# An antibody Fv against the RQC P-site tRNA stabilizing factor

One arginine on a strand of the target meets four antibody side chains at once: two phenylalanines lie against it, and two aspartates pair with its charge. It belongs to the RQC P-site tRNA stabilizing factor of Bacillota, seen here with the starting design of an antibody Fv. Every structure and binding outcome in this account is computed, not measured.

Target sequence: MRIDKFLKSSRLVKRRTVAKELADAGRVSVNGRVAKAGTEVAPGDIVTLRYGNRTVEVKVLRLLDNPRKESAGEMYELLSSTGPGVAEDADAEDEEE

Starting design: VH: QVQLQESGPGLVKPSETLSLTCTVSGFSVGDYYWHWVRQAPGKGLEWLGVIFGDGDTDYNTPFTSRLTISVDTSKNQFSLKLSSVTAADTAVYYCARGFFSDLEHWGQGTLVTVSS VL: EIVLTQSPDFQSVTPKEKVTITCRASQSLNSVVHWYQQKPDQSPKLLIKHTSELQSGIPSRFSGSGSGTDFTLTINSLEAEDAATYYCQQNHGFRLTFGQGTKLEIK

Folding the sequences together gives this model.
Amino acid sequence: MRIDKFLKSSRLVKRRTVAKELADAGRVSVNGRVAKAGTEVAPGDIVTLRYGNRTVEVKVLRLLDNPRKESAGEMYELLSSTGPGVAEDADAEDEEE
Amino acid sequence: QVQLQESGPGLVKPSETLSLTCTVSGFSVGDYYWHWVRQAPGKGLEWLGVIFGDGDTDYNTPFTSRLTISVDTSKNQFSLKLSSVTAADTAVYYCARGFFSDLEHWGQGTLVTVSS
Amino acid sequence: EIVLTQSPDFQSVTPKEKVTITCRASQSLNSVVHWYQQKPDQSPKLLIKHTSELQSGIPSRFSGSGSGTDFTLTINSLEAEDAATYYCQQNHGFRLTFGQGTKLEIK
């Protein structure tokens, strides 16, 4: 599964276009290596996302194509995070009018 | 195989700038996150800072005014400069590659002594 | 500004005994802890990452556990080569913090 799709489907990022932009800007890594939007991920991989002062580190558990909101959390195990609680939607602040 | 090697002067005078280079082999320095950690004689490990592949940095708070970490992708190296040193900066300096938050690969370390 | 406090600072131990080292965070962590072993005149070596994941090539007598503010490293049957200083480490984003270290010596 492409990393930009994984970030969107897991709801770590709300929009796939934002996930692609973050990856292409060097804000996403897979197994400690800086990724691009088309980088593939698999179960067992470690994915990191840095955006401003927010950082999320997850272990990929399952690759679900179009999960419901309740099932999106089953795609990963949260290993670490920063910011106000665990950010379900890392790009929510970008939607302010 | 990933290898990291620190290099630089082993003796630095007080008030001068400590300058070290880490040479990376086996991987591109632009593809990973790189840390500096130091250890004063007989003391514990102290994290100094990290540099990302795009040149962004994050420094431990006590060092923000004195520390510069930089990367040179053409030489596959990253570097540390610590200005205005004192005897308290005498330490073994390690470079390390981060997976994310864990330091999986370490250099051998180099002792830097700050003395007149 | 998270402080990691290890206990004990120092312990003299007999081979084949069980050793437990604790690491307490000053705040509840939304992260994991990593453990390093450092022998004299050597670089630190990663033993355990993500609280409980044993690194390749590390003997199974080492294990890690914990959550929140309290983490442990356990050596089930100490061997002579385990005499070393052990560090716990956590992160807040990409900022790392080490515990002060625990030195184990053989009686």

HC and LC mark the antibody's heavy and light chains, each numbered sequentially.

The arginine is target R50, and its partners are HC F52, D54 and D56 and LC F94. HC D31 forms a salt bridge with target R33 in a loop, while HC F99, HC F100 and LC H50 cover strands bearing target I46, T48, T55, E57 and L79. This design is the first running best.

## The aromatic side chains over the strands

What HC F52Y+F99Y+F100Q produces is far weaker predicted binding. The three phenylalanines rest, respectively, on target R50, on N31 and I46, and on T48, T55 and E57. Making all three more polar may cost nonpolar packing, but the mutant has no reliable placement on the target, so its contacts are unknown.

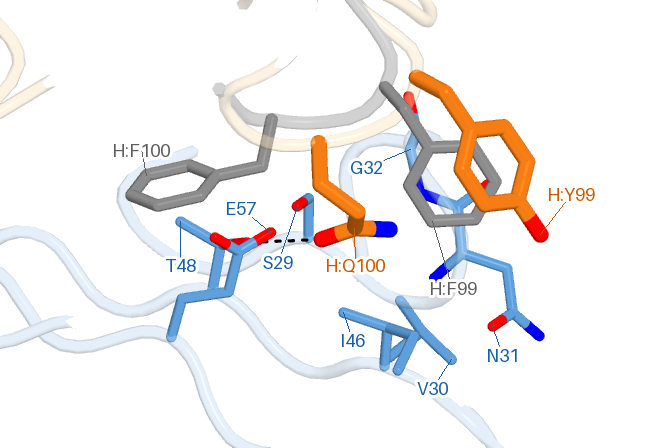
HC F100Q and F99Y near target N31, I46, T48 and E57, with old side chains gray, new ones orange and target residues blue. Throughout, dashed lines are the polar contacts of just the one model drawn; only those that persist from model to model count as bonds in the text.

HC Y32G+D54F + LC H50F, set against the target, shows a large loss in predicted affinity. The swaps remove a ring lying on target G32 and R33, a salt bridge to R50 and a hydrogen bond to E57. Any of these could matter, and the new pose is too uncertain to say which.

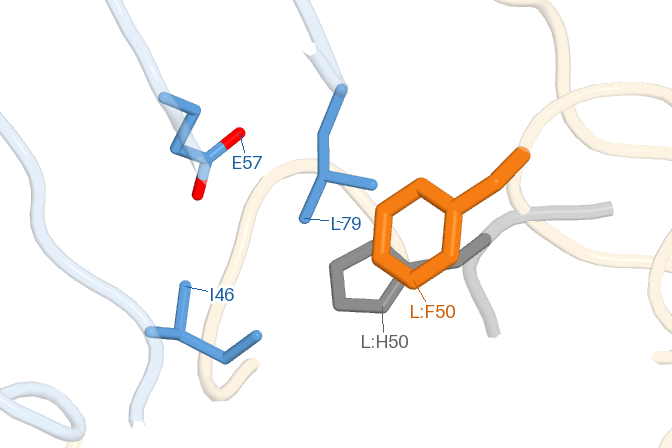
LC H50F beside target I46, E57 and L79.

With HC S101K + LC V32L+H92Y, the position is this: it is predicted to bind far worse. HC S101 and LC V32 only graze target E57 and L79, while LC H92 rests on target T82. Three larger side chains may crowd the interface, though no dependable model confirms it.

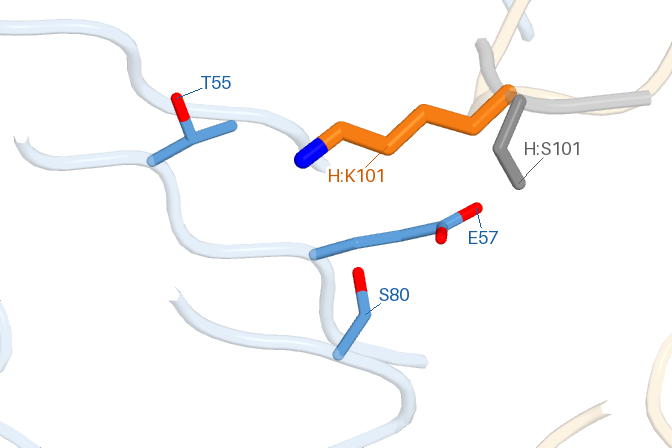
HC S101K, overlaid on the earlier design's pose, with target T55, E57 and S80.

Against the running best, HC F99S+S101P + LC N30F likely ties on predicted binding and is not kept. HC S99 gives up packing on target N31 and I46 but retains the main-chain hydrogen bond to G32, and HC P101 now packs against target E57. LC F30 loses the backbone bond to target S81 and merely brushes L79 and S80. Gains and losses may cancel.

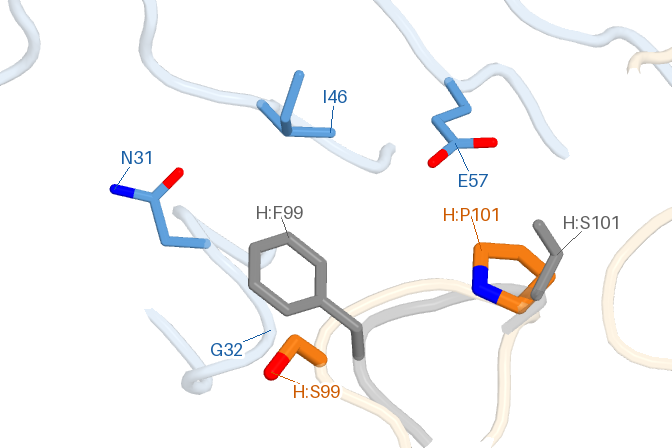
HC F99S and S101P with target N31, G32, I46 and E57.

## The first heavy-chain loop and target R33

HC Y32F+F100M+S101F produces weaker predicted binding. It takes the hydroxyl off the ring beside target R33, replaces the ring over target T48 and T55 with a flexible chain, and adds bulk near E57. Where the new side chains settle is unclear.

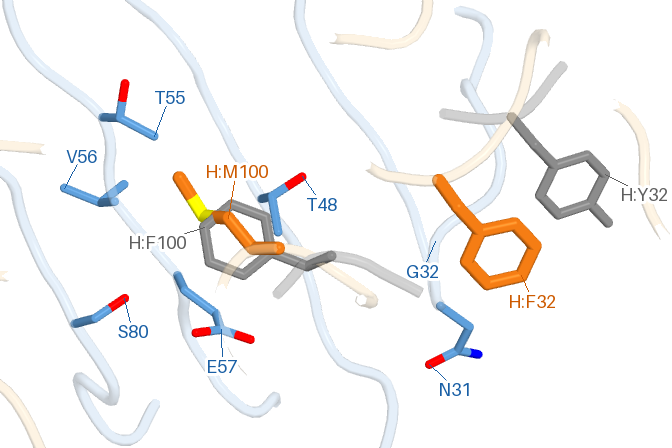
HC F100M and Y32F with target G32, T48, T55 and E57.

Modelled against the target, HC Y33S+F52N + LC G93Y shows a large loss in affinity. Small polar residues replace the rings on target S29, V34 and R50, and a tyrosine replaces a glycine that skims target T55 and T82. Lost packing and crowding are both plausible, but no firm pose emerges.

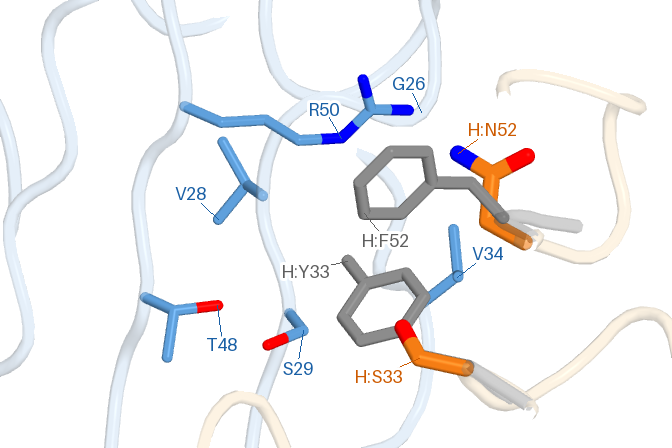
HC Y33S and F52N, overlaid on the earlier design's pose, with target S29, V34 and R50.

As for HC Y32F+S101Y + LC H50R, it is expected to bind far worse. LC H50 lies on target I46 and L79 and hydrogen-bonds to E57. Arginine could in principle pair with that glutamate, but it also brings charge to a nonpolar patch. The model is too uncertain to separate this from the heavy-chain swaps.

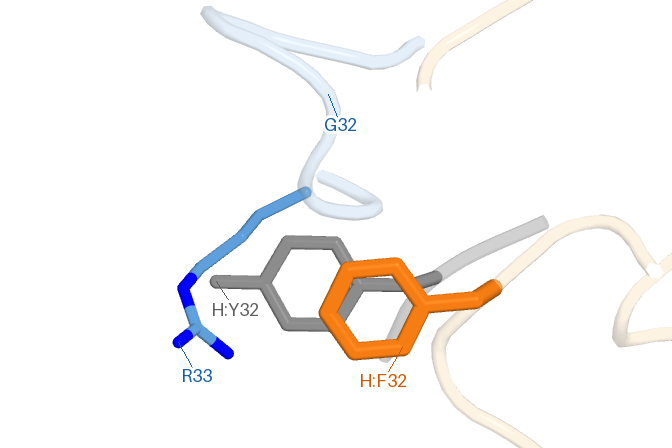
HC Y32F beside target G32 and R33.

Against the running best, HC D31M + LC V32F+H92L likely loses on binding, by a wide computed margin. Methionine cannot keep the salt bridge to target R33, and the light-chain swaps reshape the surface facing target L79 and T82. No new contacts can be assigned with confidence.

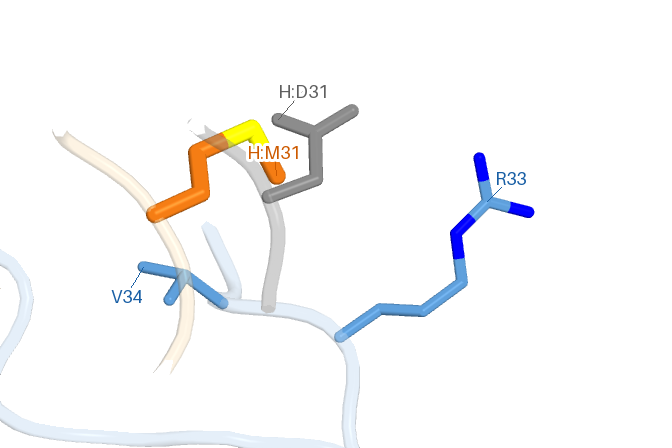
HC D31M beside target R33 and V34.

What HC D31E+G98L + LC H50L produces is tighter predicted binding, and it becomes the running best. HC E31 keeps the salt bridge to target R33 and the backbone bond to V34, though it no longer packs against R33. HC L98 makes no lasting target contact, where glycine grazed G32. LC L50 stays on target L79 but lets go of I46 and E57. Elsewhere, LC H92 gains a hydrogen bond to the backbone of target S81. These contacts do not clearly explain the gain.

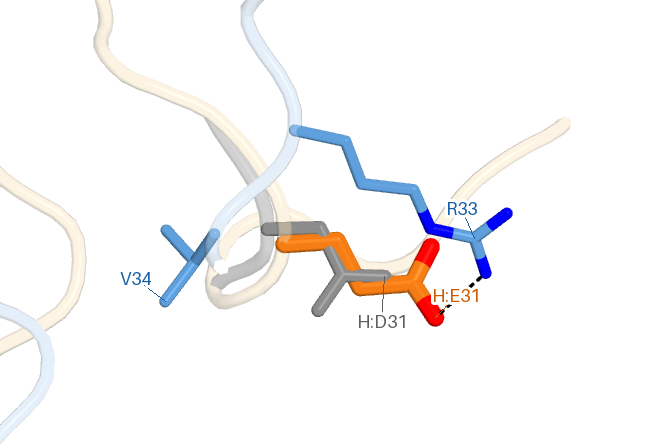
HC D31E beside target R33 and V34.

## The heavy chain at target N31 and R50

HC L98E+F99Y + LC L96Y, set against the target, shows a large loss in predicted affinity. HC F99 lies on target N31, G32 and I46, but neither leucine holds a steady target contact. Their replacements may disturb the antibody's own loops, an inference that lacks a trustworthy pose to check it.

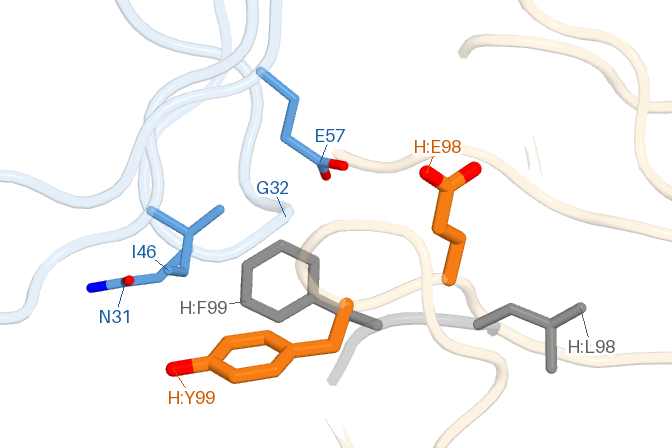
HC F99Y and L98E, overlaid on the earlier design's pose, with target N31, G32 and I46.

For HC E31D+F52Y + LC H92Y, the prediction is that it binds far worse. It shortens the acid paired with target R33, adds a hydroxyl to the ring on R50, and removes the histidine bonded to S81. The mutant cannot be placed securely, so the cause stays open.

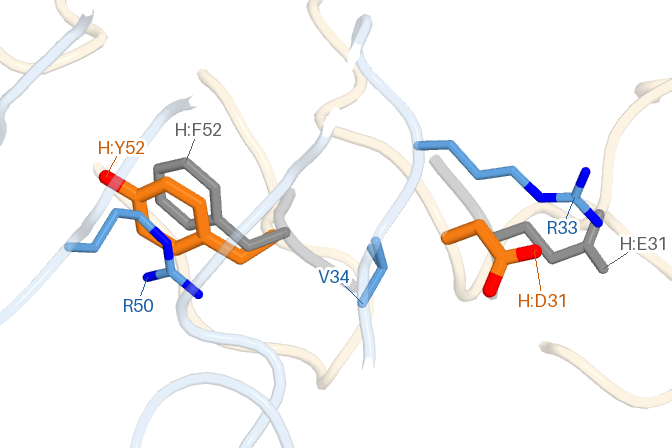
HC E31D and F52Y, overlaid on the earlier design's pose, with target R33, V34 and R50.

Against the running best, HC E31D+F52G + LC N30M likely loses heavily on predicted binding, again without a settled pose. LC N30 has only glancing contact with target L78, L79 and S80, and aspartate at HC 31 reaches target R33 in the starting design. Stripping the ring from target R50 is thus a natural suspect, though no mutant isolates it.

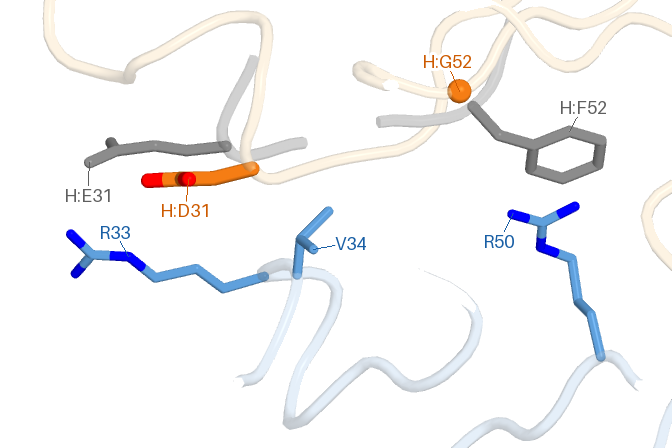
HC E31D and F52G, overlaid on the earlier design's pose, with target R33, V34 and R50.

## The antibody loops around target I46 and E57

HC Y33I+F100Q+S101K produces tighter predicted binding, and all three swaps pass into the running best. Beforehand, HC F100 only grazes target E57, and HC S101 has no stable partner. HC Q100 now hydrogen-bonds to target N31, also pairs with its main chain, bonds to the backbone of G44, and lies against N31 and I46. HC K101 stretches over target I46 and L79 and forms a salt bridge with E57, using both its hydrocarbon stem and its charged tip.

HC I33 rests on target G32, where tyrosine covered S29 and V34. LC N30 and G93 gain hydrogen bonds to target L78 and E57, while HC Y32 leaves target G32 and LC H92 loses its bond to target S81. HC F100Q and S101K each appear in an earlier losing mutant, so their value seems to depend on their neighbours.

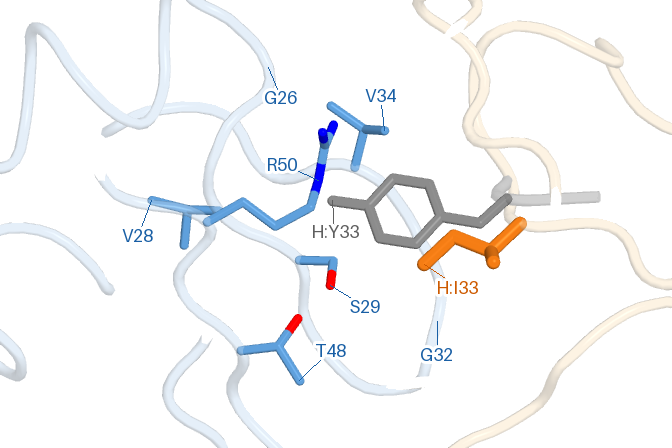
HC Y33I with target S29, G32 and V34.

Modelled against the target, HC F99Y + LC L50H+H92Y shows a gain in affinity and becomes the running best. HC Y99 stays on target N31 and LC Y92 on target S80, while the restored LC H50 lacks the leucine's contact with target I46. HC D56 and LC F94 gain packing on target R50 and E57, respectively, and HC Q100 loses its main-chain pairing with target N31. The swapped residues find no new partners, so the benefit may be indirect.

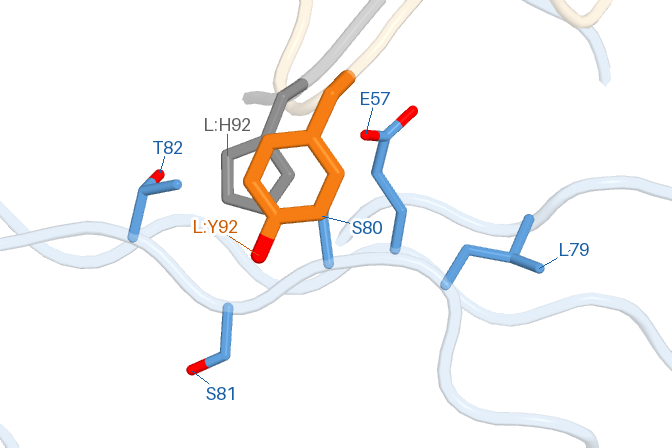
LC H92Y with target E57, S80, S81 and T82.

With HC Y32W+L98S + LC N30V, the result is this: it is predicted to bind far worse. HC W32 covers target G32 and R33 but lacks the tyrosine's hydrogen bond to R33, and LC V30 drops the asparagine's bond to the backbone of target L79. HC S98, like leucine, only skims the target. HC K101 gains packing on target E57, but LC G93 loses its bond there and HC D56 its packing on target R50. The lost hydrogen bonds plausibly outweigh the added packing.

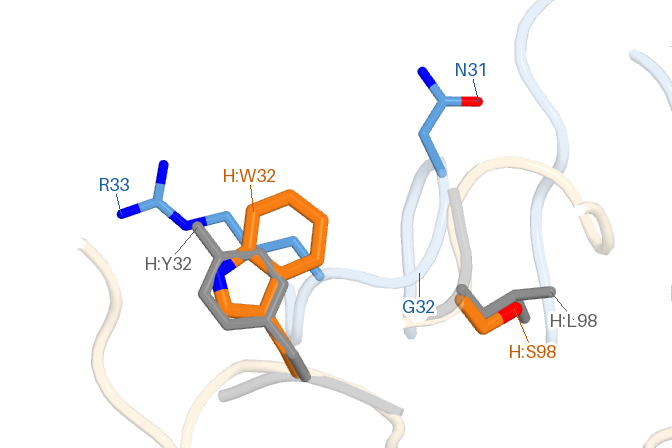
HC Y32W and L98S with target N31, G32 and R33.

## The interface as a whole

The best design overall carries HC D31E+Y33I+G98L+F99Y+F100Q+S101K + LC H92Y. It is predicted to bind far better than the start, and its interface is modelled with confidence.

Final design: VH: QVQLQESGPGLVKPSETLSLTCTVSGFSVGEYIWHWVRQAPGKGLEWLGVIFGDGDTDYNTPFTSRLTISVDTSKNQFSLKLSSVTAADTAVYYCARLYQKDLEHWGQGTLVTVSS VL: EIVLTQSPDFQSVTPKEKVTITCRASQSLNSVVHWYQQKPDQSPKLLIKHTSELQSGIPSRFSGSGSGTDFTLTINSLEAEDAATYYCQQNYGFRLTFGQGTKLEIK

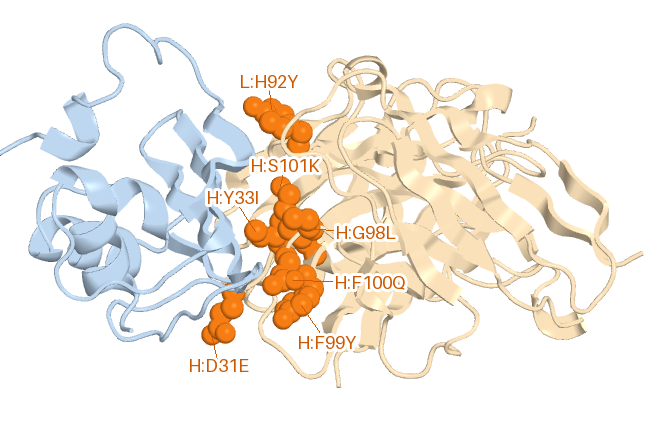
The final complex, with the target pale blue, the antibody pale orange and side chains that differ from the start as orange spheres.

The predictions favor acids facing the target's arginines: HC E31 at target R33, supported by HC Y32, and HC D54 and D56 at target R27 and R50, with the ring of HC F52 against R50. They favor a hydrogen-bonding amide at HC 100 for target N31 and G44, and a long cation at HC 101 that crosses target I46 to reach E57. Nonpolar and aromatic side chains complete the surface, with HC I33 on target G32, HC Y99 on target N31, LC Y92 on target S80, and LC F94 on target T48, T55 and E57. LC N30 and G93 add hydrogen bonds to target L79 and E57.

They disfavor mutants that remove the acid at HC 31 or 54, replace HC Y32 or F52, put a polar residue in place of HC L98, or enlarge LC V32 or G93. Because the swaps always come in groups, these preferences describe combinations rather than any one residue alone.